Side-chain swaps in a minibinder against a carrier domain-containing protein

The target was a carrier domain-containing protein from Acidobacteriota.

Target sequence: MSCATRPQKEMPMRTLEQTTDEILNLTATHFKVPRAELAPNDDFFKKLGIDSLQALELLTRLENHFGIELPDYELQGVTDFRTLANRIQSRL

Starting binder sequence: SEEEFREAFRSFGREGYRRFLELYARLKRRDPRAAAEIKREFFAGYDERAGRLSPEEARFFIRRLLRIFRELRDSGLPEEAEEFIRELRRRL

Predicted complex (target, then binder):
Amino acid sequence: MSCATRPQKEMPMRTLEQTTDEILNLTATHFKVPRAELAPNDDFFKKLGIDSLQALELLTRLENHFGIELPDYELQGVTDFRTLANRIQSRL
Amino acid sequence: SEEEFREAFRSFGREGYRRFLELYARLKRRDPRAAAEIKREFFAGYDERAGRLSPEEARFFIRRLLRIFRELRDSGLPEEAEEFIRELRRRL
């Protein structure tokens, strides 16, 4: 009996650019900042003036939104939205 | 210094928390009351952020933090990491 479904073999629903844009939109909403202030290469710690707990709070919301879970080792060295988007994209 | 703690907290994942615990351990040896204040501030920040999450999100948030501190306990800062682990476990 095959448990596989066709949806899991299709092209990803999102491109990297779309994932990045969703992350930026969710980040802007979460921290209540104008979306236009955020760009993919921004260091979110410095740009938003947030600490590690605030970043992990955002990550928790992003994981819930995308339906994924990032392993802790994938977070090391991640400080910008583009890098974070790449890590999220690889789990979609 | 306070600036060093802030800078350590602008790093995602285990690396930032390792630097944070290293600074905490050094401060604790020199000024235990100041170290206790740092720990209290950390958990006040945790409580504020966890309080804004749904129950499911809060469980993911605290479990990730526990994993990070357990890895740090196992890799060179056992006493200080255990302090933080105990406080986190009280919030499960």

All structures and outcomes here were computed, and none was tested by experiment.

Trial 1. The starting binder served as our first template, the best design so far against which a variant was judged. The swap Y17Q replaced a tyrosine in the binder's second helix that hydrogen-bonded to target S52 and lay against target S52 and L56. Predicted affinity decreased sharply. The variant could not be placed reliably on the target, but a flexible, polar glutamine was probably a poor substitute for the ring's packing surface.

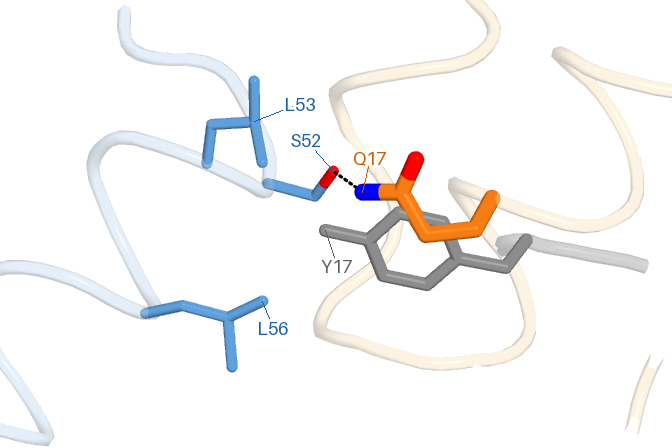
Y17Q is shown with target S52, L53 and L56, with the old side chain in gray, the new one in orange and target residues in blue. These views use one predicted model apiece and draw its polar contacts as dashes; only those that persist from model to model count as bonds in the text.

Trial 2. R10Y changed a binder loop arginine that rested on target F45. The predicted effect was negative. With the variant's position uncertain, no contacts explained the result, although an aromatic neighbor was evidently not enough to make tyrosine a good choice.

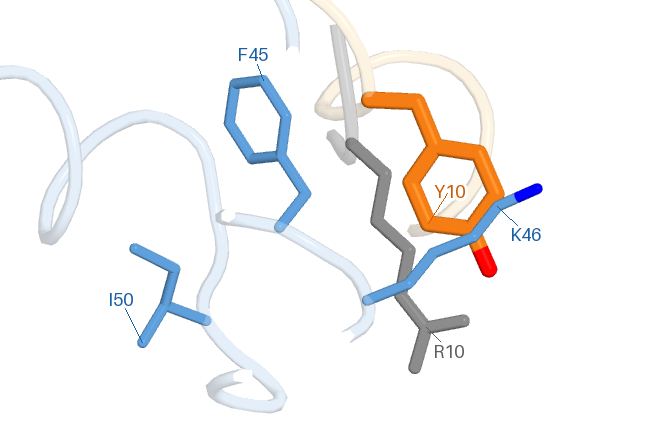
R10Y is shown with target F45, K46 and I50.

Trial 3. Back in the binder's second helix, E15L replaced a glutamate that touched target Q76. The swap was computed to be unfavorable. No dependable complex emerged, so we could only suppose that a polar side chain suited the spot beside that glutamine better than a hydrophobic one.

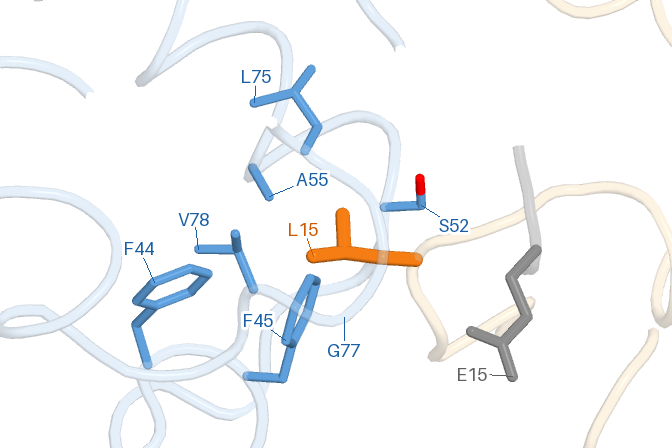
The E15L variant is laid onto the template's pose, with target F44, F45, S52, A55, L75, G77 and V78.

Trial 4. R52I and E57D came together. Binder R52, in the third helix, formed a salt bridge with target E57 and a backbone hydrogen bond to target R61. The binder's own E57, in the fourth helix, touched target T60, paired with target R61 and hydrogen-bonded to target N64. The predicted effect was strongly negative, and the binding mode became uncertain. Removing one charge and shortening the reach of another may have disrupted this polar network, but neither swap was tested alone.

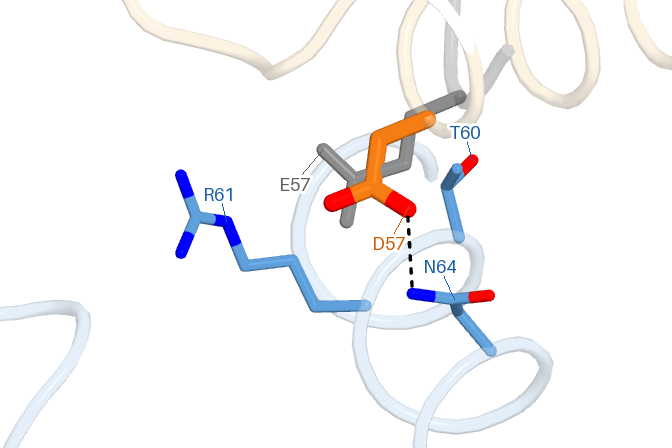
Binder E57D is shown with target T60, R61 and N64.

Trial 5. E57D appeared again, at the position facing target T60, R61 and N64, now alongside F9V. Binder F9 sat in the loop against target D51, S52 and L53, sharing a backbone hydrogen bond with S52. Predicted affinity decreased. There was no trustworthy arrangement to inspect, and the cause could have been the shorter acid, the branched valine's effect on the loop, or both.

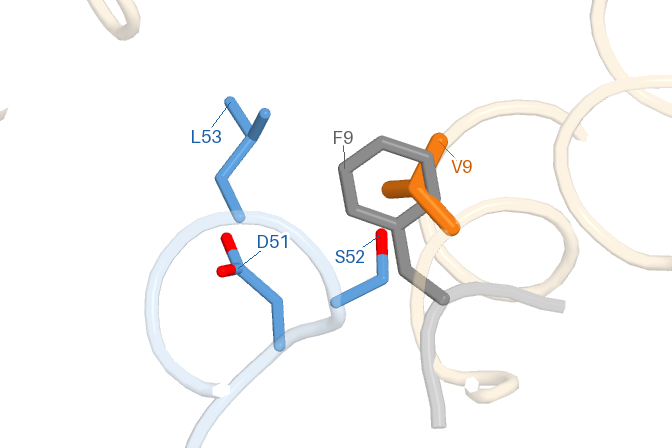
F9V is shown with target D51, S52 and L53.

Trial 6. F42Y and R67Y introduced tyrosines into the binder's third and fourth helices, where F42 had leaned on target L53 and R67 had formed a salt bridge with target D72. The pair was computed to be highly unfavorable. The variant found no clear seat on the target. Losing the charge pair and adding a hydroxyl at a hydrophobic contact were both plausible costs.

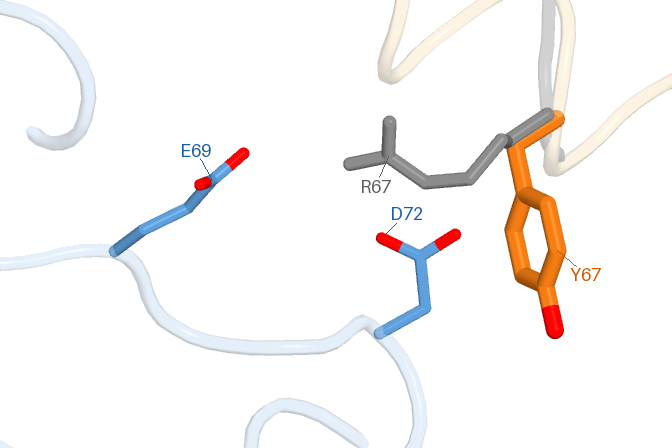
R67Y is shown with target E69 and D72.

Trial 7. R10L returned to the binder arginine lying against target F45. Predicted affinity decreased, and the modelled complex was too uncertain to show why. Since both tyrosine and leucine had fallen short, arginine's charge or long reach may have mattered more than hydrophobic surface.

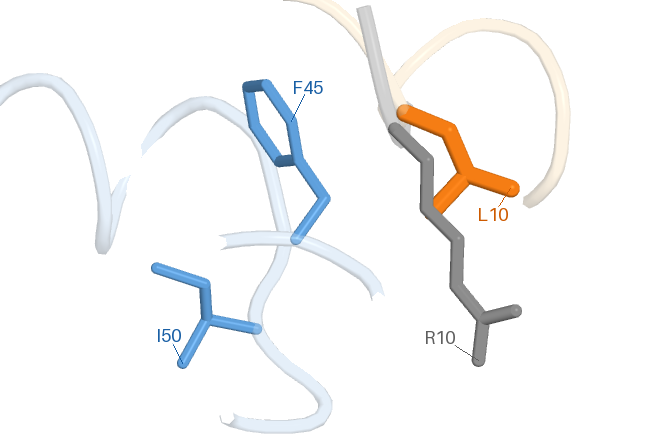
R10L is shown with target F45 and I50.

Trial 8. F12L altered the binder loop residue that reached into a hydrophobic pocket lined by target F44, F45, A55, L56, L59, L75, V78 and L84. Predicted affinity increased, and this variant became the template. The leucine touched target F44, A55, L75 and V78, a smaller part of the pocket, so contacts alone did not explain the gain. Perhaps it fitted with less strain than the rigid ring.

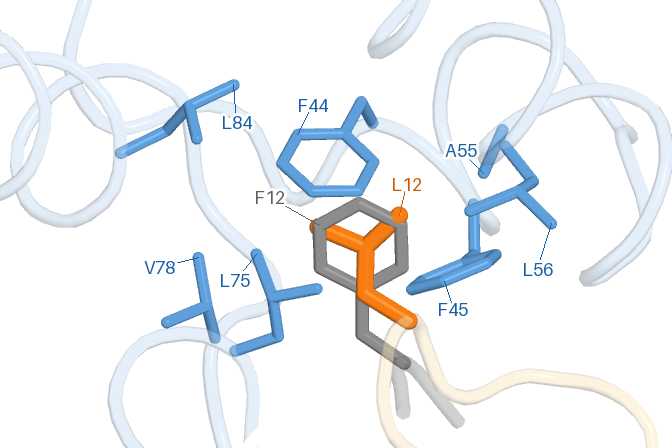
F12L is shown with target F44, F45, A55, L56, L75, V78 and L84.

Trial 9. R64Y changed an arginine in the binder's fourth helix. In the template it touched target L56, formed a salt bridge with target E63 and hydrogen-bonded to the backbone of target L70. The predicted effect was strongly negative. No reliable placement remained, probably because a neutral tyrosine could not both pair with an acid and reach the backbone as arginine had.

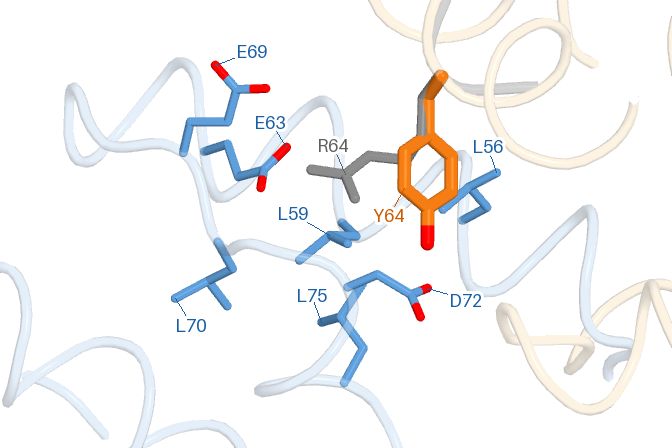
The R64Y variant is laid onto the template's pose, with target L56, L59, E63, E69, L70, D72 and L75.

Trial 10. Next came Y17F with F60R. Binder Y17 lay against target S52 and hydrogen-bonded to its backbone, while binder F60, in the fourth helix, only grazed target T60. Predicted affinity increased greatly, and both swaps joined F12L in the template. F17 now rested on target S52 and L56, and R60 ran alongside target T60 and E63. The hydroxyl at position 17 thus seemed dispensable, and a positive charge plausibly suited the acidic E63, though we could not divide the credit between the swaps.

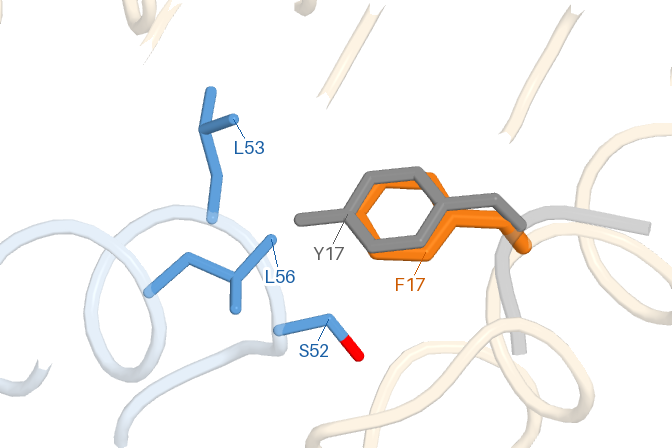
Y17F is shown with target S52, L53 and L56.

Trial 11. L12V shortened the binder's pocket residue, which by then contacted target F44, A55, L56, L75 and V78. This was computed to be unfavorable. Valine kept target F44, A55 and L75 but lost L56 and V78. Elsewhere, binder E15 gained a hydrogen bond to target Q76 and binder R64 met target L56, without making up the difference. The pocket seemed to favor an intermediate size, with valine too short and phenylalanine perhaps too bulky.

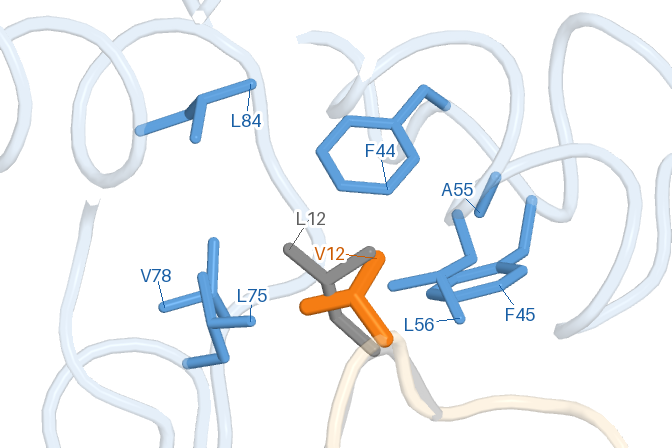
L12V is shown with target F44, F45, A55, L56, L75, V78 and L84.

Trial 12. L12K and R60Q changed that same pocket leucine and the binder arginine beside target T60 and E63. There was a large decrease in predicted affinity. K12 merely brushed target F45 and S52, and Q60 hardly reached target T60 and N64. Binder R10 lost its contacts with target F45 and S52, although binder G13 gained a backbone hydrogen bond to S52. The cost of burying a charge probably kept lysine out of the pocket, and losing the arginine may have added to the damage.

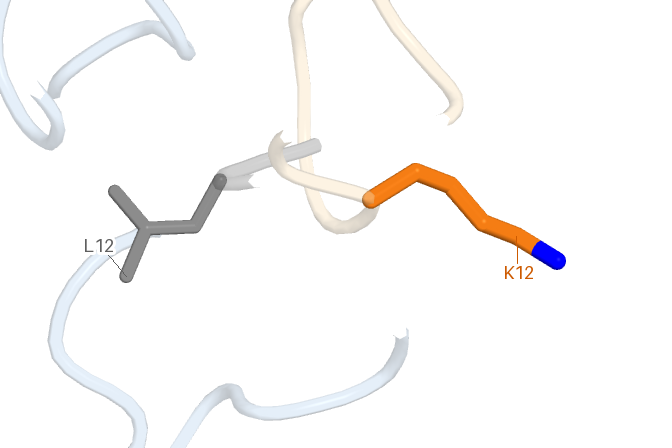
L12K is shown with the old binder laid onto the new pose and no target residues drawn.

Trial 13. L53M was paired with R67P. Binder L53, in the loop before the fourth helix, touched target R61, and binder R67 formed salt bridges with target E69 and D72. The combination was computed to be highly unfavorable. M53 lay against target E57 instead, and P67 made no lasting contact. Among other shifts, binder R64 lost its salt bridge to target D72, while binder R14 gained a backbone hydrogen bond to that residue. Proline removed a charge and tends to distort helices, making it the likelier culprit, though its effect was not isolated.

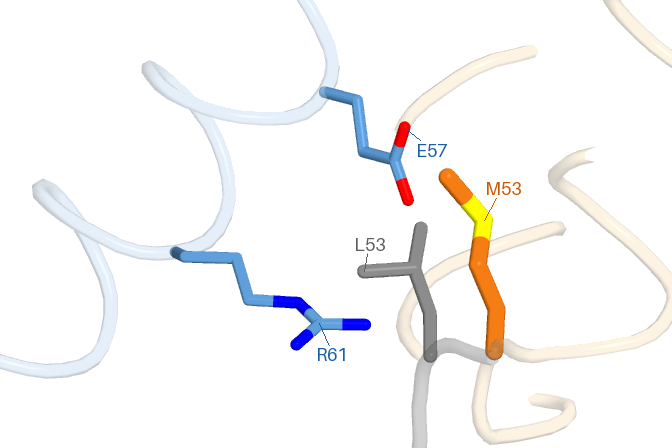
Binder L53M is shown with target E57 and R61.

Trial 14. F9L replaced the binder loop phenylalanine that covered target D51, S52 and L53 and hydrogen-bonded to S52 through its backbone. The predicted effect was positive, and the swap was carried into the template. Leucine kept the hydrogen bonds but rested only on target S52. Binder L12 gained contact with target F45, while binder F61 lost contact with target E57. The smaller side chain may have let the loop settle better at the pocket.

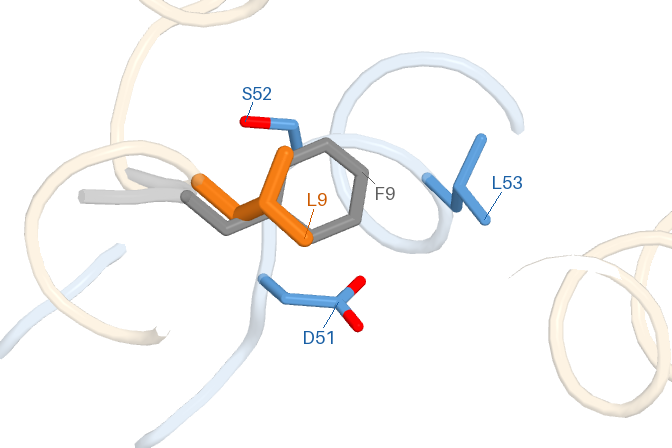
F9L is shown with target D51, S52 and L53.

Trial 15. G45Y came with R67H. Binder G45, in the third helix, had only skimmed target L53, and binder R67 paired with target D72. Predicted affinity decreased steeply. Yet Y45 lay against target D51, L53 and Q54 and hydrogen-bonded to D51 and Q54. Meanwhile, H67 offered target D72 a hydrogen bond in place of a salt bridge, binder R60 lost its salt bridge to target E63, and binder L12 parted from target F45. Those losses apparently outweighed the added contacts, whichever swap caused them.

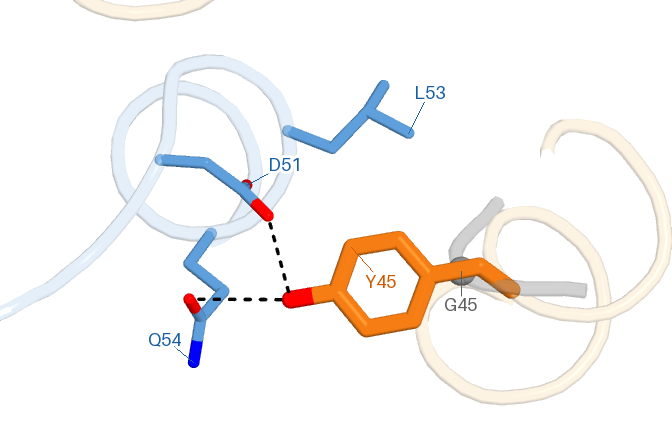
G45Y is shown with target D51, L53 and Q54.

Trial 16. R60Y replaced the binder arginine that lay along target T60 and E63, formed a salt bridge with E63 and hydrogen-bonded to the backbone of target I68. The predicted effect was strongly negative. Tyrosine touched target T60, E63 and E69 and hydrogen-bonded to E63, but the salt bridge and backbone bond were gone. Binder R64 also lost contact with target L75, while binder R49 gained a hydrogen bond to target Q54. This single swap suggested that position 60 benefited more from arginine's charge and reach than from an aromatic ring.

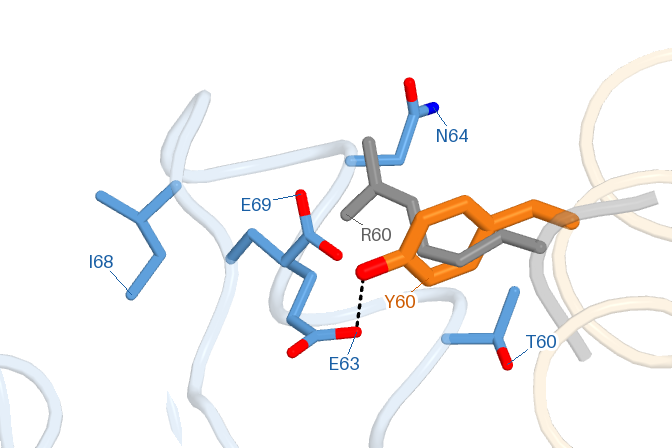
R60Y is shown with target T60, E63, N64, I68 and E69.

The best design overall was the template from trial 14. It carried F9L, F12L, Y17F and F60R, and its predicted affinity was greatly increased over the start.

Final binder sequence: SEEEFREALRSLGREGFRRFLELYARLKRRDPRAAAEIKREFFAGYDERAGRLSPEEARRFIRRLLRIFRELRDSGLPEEAEEFIRELRRRL

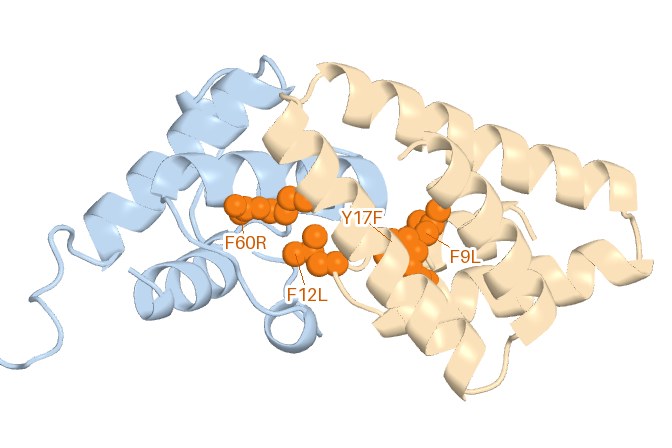
The final complex is shown with the target in pale blue, the binder in pale orange and the side chains that differ from the start as orange spheres.

So what did this target want from a binder? On the hydrophobic side, the predictions favored leucine at binder position 12, in the pocket formed by target F44, F45, A55, L56, L75 and V78. They preferred leucine to phenylalanine at position 9 and kept arginine at 10, with the backbone of binder residues 9 to 11 hydrogen-bonding to target S52. They also favored an aromatic ring at 17. Binder F42, F61 and L65 covered target L53 and L56, although none was varied alone.

On the polar side, the predictions favored complementary charges: binder R60, R64 and R67 facing target E63 and D72, binder R49 and R52 facing target E57, and binder E57 facing target R61. Single swaps supported R60 and R64, while the case for the others rested on paired swaps or modelled contacts. The predictions argued against trading these arginines for rings, placing leucine at binder position 10 or 15, and shortening the pocket leucine. Less directly, they also argued against a charge in the pocket or a proline in the fourth helix. Overall, they favored a well-sized hydrophobic anchor and intact salt bridges over simply touching more of the target.